Mutational analysis of a minibinder against a Mesorhizobium DUF1036 protein

The target was a DUF1036 domain-containing protein from Mesorhizobium.

Target sequence: MLSISSIFSPGVSARAGDFERFDIPPDPNGAIEFHTPSDKIACGYAEKDTDSGLPEISCDRLAPVYLRFTLSAKGRATILRDVGDQWCCGGYNELPYGREWRSGPFTCDSTASGLTCESKEGHGFFISKAKVSAY

Starting minibinder sequence: VNLARYRFPSTSPSKIKGLSEEDKAQLNEYMRLFVKYFQAGDEEKIEEYYNLYKTLFFEALERIGGSA

Modelled complex:
Amino acid sequence: MLSISSIFSPGVSARAGDFERFDIPPDPNGAIEFHTPSDKIACGYAEKDTDSGLPEISCDRLAPVYLRFTLSAKGRATILRDVGDQWCCGGYNELPYGREWRSGPFTCDSTASGLTCESKEGHGFFISKAKVSAY
Amino acid sequence: VNLARYRFPSTSPSKIKGLSEEDKAQLNEYMRLFVKYFQAGDEEKIEEYYNLYKTLFFEALERIGGSA
């Protein structure tokens, strides 16, 4: 029981149970940036995207192949390959494994097996070294 | 390699008003090379392209009258 429902220390499913919240303060311009502990995923949140006018979370997987995942407050997430305007590196803030970041309509759950971000509409993306998806 | 030691602006060159197309292209290329050598674990090249990016970035901002 303890090892199945524990707080993400030893060997339990990172998807199971409640992720403890982890707040990341905005910078002076209101943007929120963070990276995962492996330093291979870097994310940026904008309360109002300049193109859509909607809240947006975008995460780049820097390795093994550079991919950009974008999720607006409305609609499905997208994956862009061949990113011409690559960007690094999610600033100083790290979203620790086992923790959940929330802001606006988005949540992001950080685990050693990957990062999952979702909107209130239920759309989102999953990023790991080996597997990616967008829905 | 610890990416937290590299302090890039959060805005891509393509979104900076007044930046020349030549400067945009060169900044994007330096960033691409930075990422390439990060993927390869080549710390010397990582540092090289980080410094080239920073140098050009500040030079380009001076040309358009921007301040950081």

All structures and effects on binding described here were predicted by computation, and none was measured.

Candidate 1 changed N to R at position 2, in a binder loop, and predicted affinity rose. The starting design had no reliably modelled binding mode, whereas R2 formed salt bridges with target D39 and E94, lay against D39 and hydrogen-bonded to the backbone of target P37. A long, positively charged side chain appeared well suited to this acidic patch. The candidate became the running best.

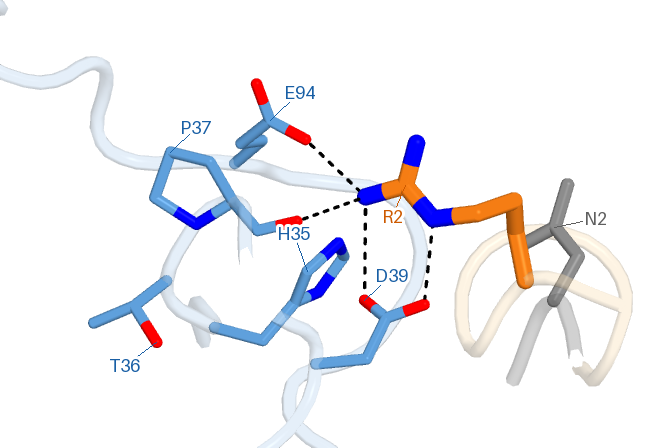
N to R at position 2, with the old side chain in gray, the new one in orange and target residues, including P37, D39 and E94, in blue. Here and below, any dashes link polar atoms that lie close in one sampled model; only those that persist from model to model count as bonds in the text.

Candidate 2 changed R to W at position 2, which lowered predicted affinity. The complex could no longer be modelled with confidence. Tryptophan is large but uncharged and cannot replace the salt bridges to target D39 and E94, suggesting that bulk alone was insufficient. R2 was kept.

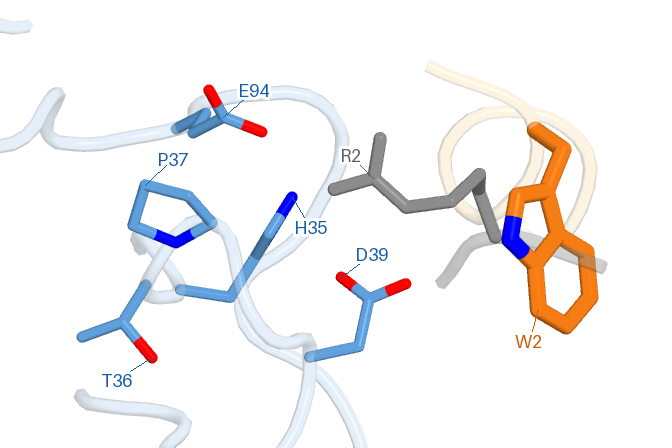
R to W at position 2, overlaid on the earlier pose near target P37, D39 and E94.

Candidate 3 combined K to R at position 54 with E to A at position 59, and predicted affinity was essentially unchanged. Both sites lay in the binder's second helix and had no persistent target contact before or after mutation. The pair was not adopted.

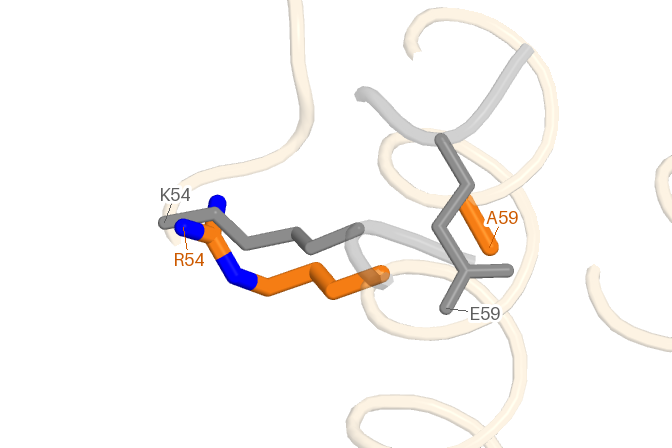
K to R at position 54 and E to A at position 59, with no target residue near enough to draw.

In candidate 4, I to V at position 16 left predicted affinity about level. Neither side chain engaged the target steadily from this binder loop, so trimming a carbon probably mattered little. The running best retained I16.

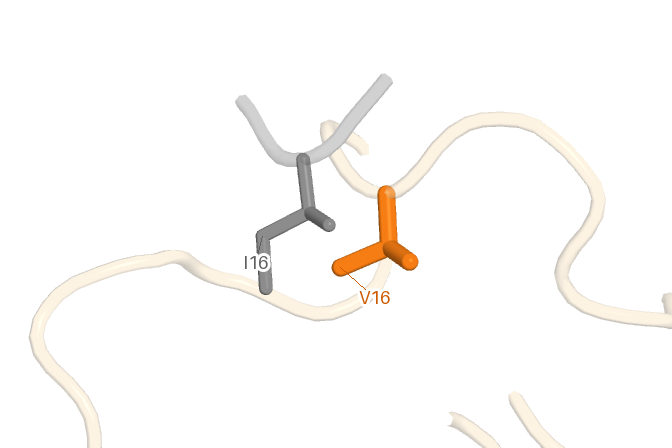
I to V at position 16, with no target residue nearby.

Candidate 5 carried A to E at position 40, and predicted affinity again held steady. This site in the binder's first helix made no lasting target contact with either residue, and the added negative charge apparently found no partner. The mutation was set aside.

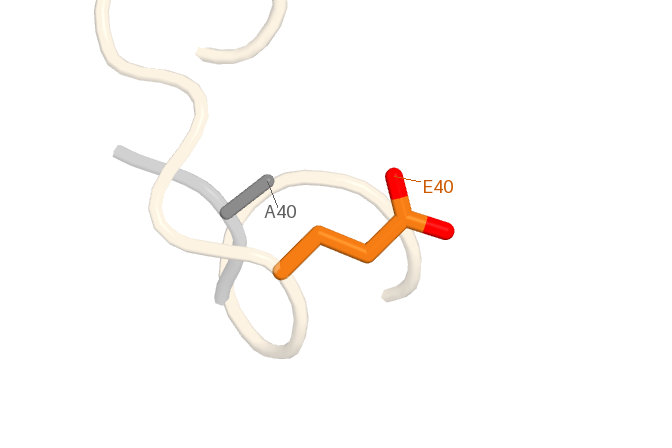
A to E at position 40, with no target residue within drawing range.

With F to V at position 8, candidate 6 roughly matched the running best in predicted affinity. F8, in a binder loop, rested against target C88 and C89, while the smaller valine reached only C88. Nonpolar contact with C88 may have been sufficient here, but the mutation offered no gain and F8 stayed.

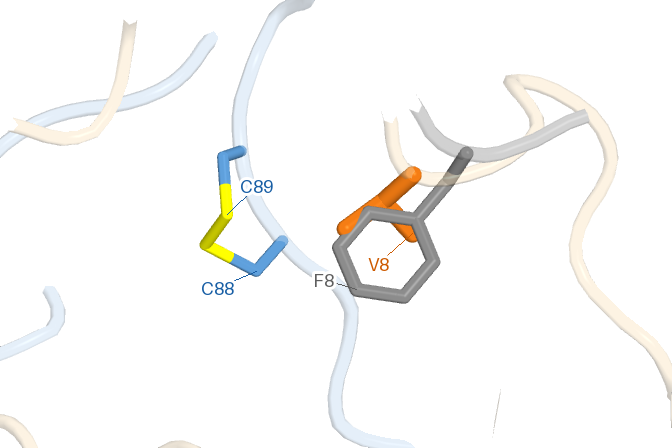
F to V at position 8, beside target C88 and C89.

Candidate 7 combined R to G at position 2, S to D at position 10 and N to D at position 28; predicted affinity fell. In the running best, loop residue S10 had only grazed target D27 and E33, and first-helix residue N28 had grazed target G84 and D85. The variant had no dependable placement on the target. Glycine removed the side chain that bridged to target D39 and E94, and both aspartates added negative charge near acidic target residues. Either effect could have contributed, and all three mutations were discarded.

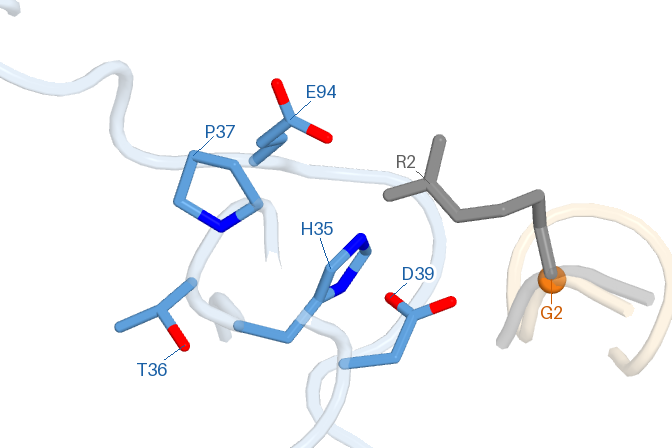
R to G at position 2, superimposed on the earlier pose near target P37, D39 and E94.

Candidate 8 carried K to R at position 54 alone, with no appreciable change in predicted affinity. The exchange preserved a positive charge at a site without stable target contact, and the running best remained candidate 1.

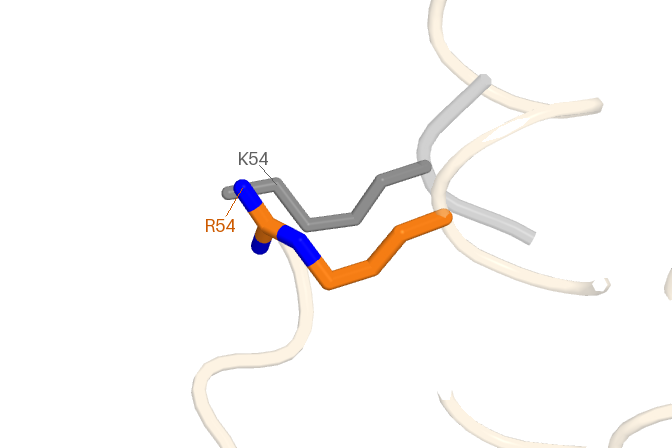
K to R at position 54, with no target residue close enough to show.

Candidate 9 paired V to N at position 35 with F to Y at position 58, and predicted affinity rose. In the binder's first helix, V35 had leaned on target Y66, whereas N35 hydrogen-bonded to target Q86, an interaction that a valine side chain cannot make. Position 58, in the second helix, had no consistent target contact in either form. The new hydrogen bond was thus a plausible explanation, although neither mutation was tested alone. Both entered the running best.

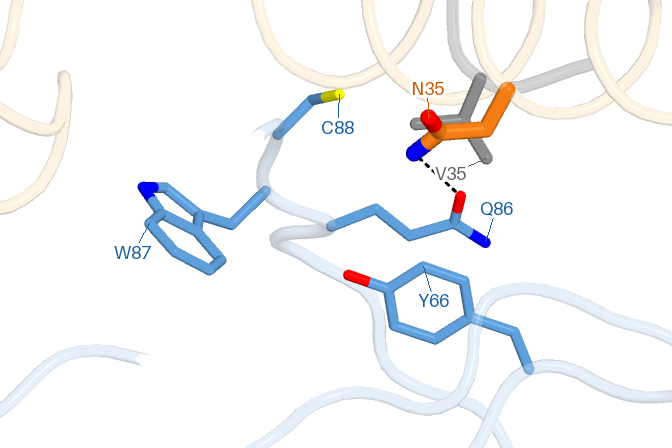
V to N at position 35, among target Y66, Q86, W87 and C88.

Candidate 10 made the reversion R to N at position 2, and predicted affinity fell. No convincing complex emerged, even with N35 and Y58 present. The short, neutral amide could not reproduce the salt bridges to target D39 and E94. Together with the tryptophan and glycine variants, this pointed to a need for positive charge with long reach, and R2 remained.

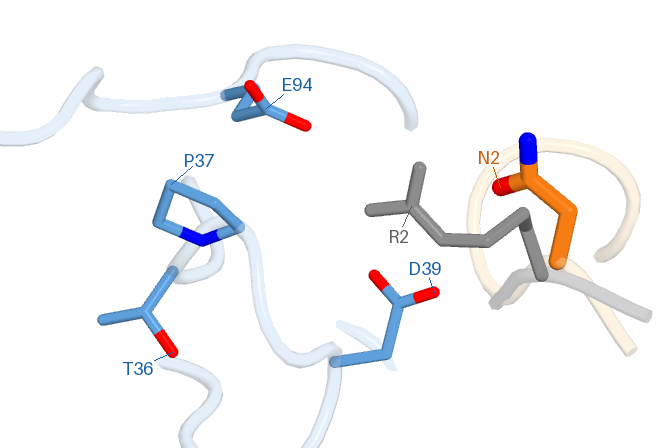
R to N at position 2, near target T36, P37, D39 and E94.

Candidate 11 changed I to M at position 46, and predicted affinity rose sharply. Neither residue contacted the target steadily from this site in the second helix, but the interface changed elsewhere. Binder N35 gained packing against target Y66, as did binder F38 against target L62. Meanwhile, binder R2 lost its hydrogen bond to the target P37 backbone and its packing against D39, and binder M31 lost contact with target C88. The flexible, unbranched methionine may have altered how the helices sat together, although these mixed changes did not explain the size of the gain. This candidate became the running best.

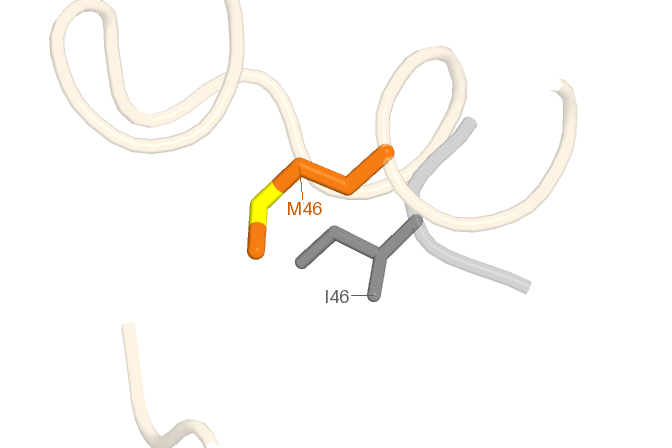
I to M at position 46, with no target residue in range.

Candidate 12 repeated I to V at position 16 in the new background, and predicted affinity stayed about the same. The site still lacked a sustained target contact. Binder M31 regained its contact with target C88, without evident benefit, and the mutation was not retained.

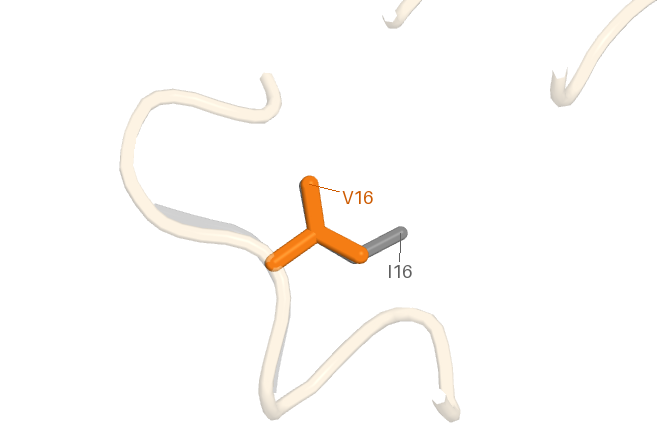
I to V at position 16, with no target residue near enough to appear.

In candidate 13, R to N at position 32 caused a steep fall in predicted affinity. R32, in the binder's first helix, had lain against target Q86. Asparagine kept that contact and added hydrogen bonds to the backbone of target G84 and Q86, so the contacts did not account for the loss. One possibility was that arginine's charge complemented the acidic surroundings, including target D85, without a direct salt bridge. R32 was kept.

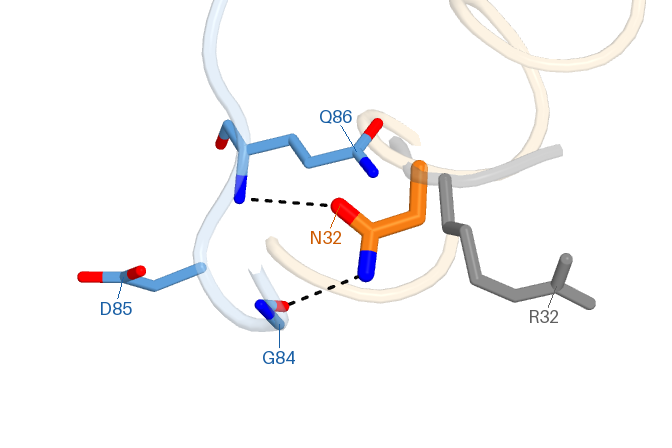
R to N at position 32, next to target G84, D85 and Q86.

Candidate 14 combined R to K at position 5, E to D at position 47 and K to R at position 54, and predicted affinity rose. All three mutations conserved charge, the first in a binder loop and the others in the second helix. None of the sites held a target contact before or after, leaving the gain unexplained. R54 alone had been neutral in an earlier background, but individual contributions here were unresolved. All three were carried forward.

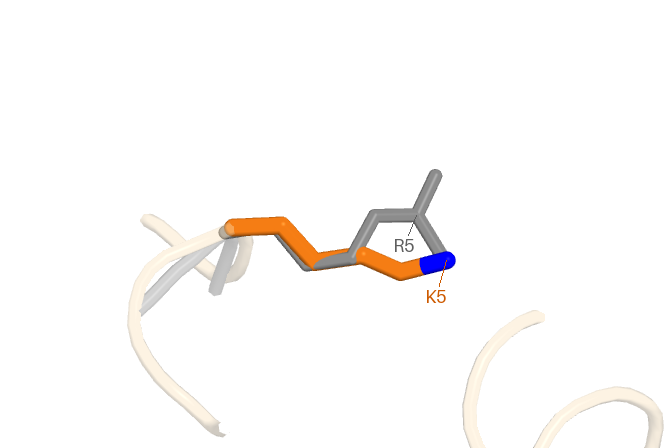
R to K at position 5, with no target residue close enough to draw.

Candidate 15 introduced F to W at position 8, M to Q at position 31 and Q to F at position 39, and predicted affinity fell. Binder F8 had contacted target C88 and C89, but W8 only brushed C88. In the first helix, Q31 kept methionine's contacts with target Q86 and W87 but lost C88. Binder Q39 had hydrogen-bonded to the target L62 backbone and contacted A63 and P64; F39 gave up that bond and lay against target D39, K40, L62 and A63.

The binder also shifted. Its S14 gained packing and a hydrogen bond with target D85, and its N28 met target G84, while its L3 lost a backbone hydrogen bond to target D39 and packing against D39 and C88. Poorer coverage of C88 and the lost hydrogen bonds may have outweighed the new contacts, although no single mutation could be blamed. None was adopted.

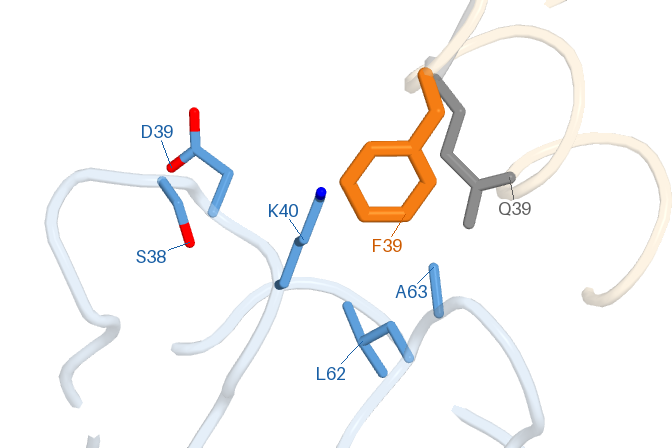
Q to F at position 39, with the old binder overlaid on the new pose near target D39, K40, L62 and A63.

Candidate 16 paired M to F at position 31 with F to R at position 38, and predicted affinity fell sharply. From the binder's first helix, M31 had contacted target Q86, W87 and C88, and F38 had contacted target D39, L62 and A63. The variant could not be placed reliably. A rigid ring may have fitted poorly where methionine could bend, or arginine may have been ill suited to the nonpolar L62 and A63; the two effects were not separated. The running best was unchanged.

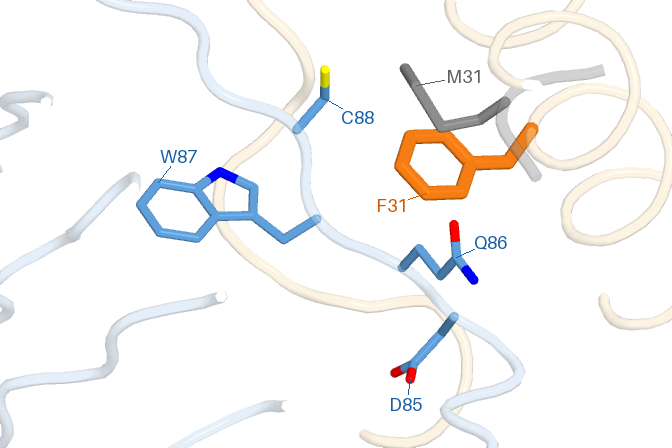
M to F at position 31, near target D85, Q86, W87 and C88.

The best design overall was candidate 14, which had a confidently modelled interface and far higher predicted affinity than the starting design. It differed from the start in carrying R2, K5, N35, M46, D47, R54 and Y58.

Final sequence: VRLAKYRFPSTSPSKIKGLSEEDKAQLNEYMRLFNKYFQAGDEEKMDEYYNLYRTLFYEALERIGGSA

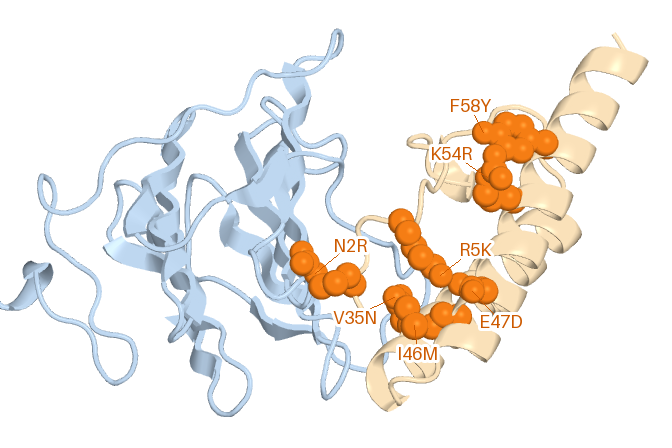
The final complex, with the target in pale blue, the binder in pale orange and side chains that differ from the start as orange spheres.

Overall, the predictions favored a long, positive side chain at binder position 2, where arginine retained a salt bridge to target D39. They also favored nonpolar side chains around target C88, supplied by binder L3, F8, M31 and F34, with valine tolerated at position 8. Binder L3 additionally bonded to target D39 through its backbone, and binder R7 rested on target Y92, although L3, R7 and F34 were never varied. Along the first helix, the favored arrangement placed arginine at position 32 against target Q86, a small amide at 35 bonding to Q86 and the W87 backbone, an aromatic ring at 38 against L62 and A63, and glutamine at 39 bonding to the L62 backbone. Methionine at position 46 was strongly preferred to isoleucine despite lacking steady target contact. The predictions disfavored the neutral residues tried at position 2 and asparagine at 32. With less certainty, because the mutations came in groups, they also argued against acidic residues facing the target's acidic patches and against disturbing binder M31, F38 and Q39.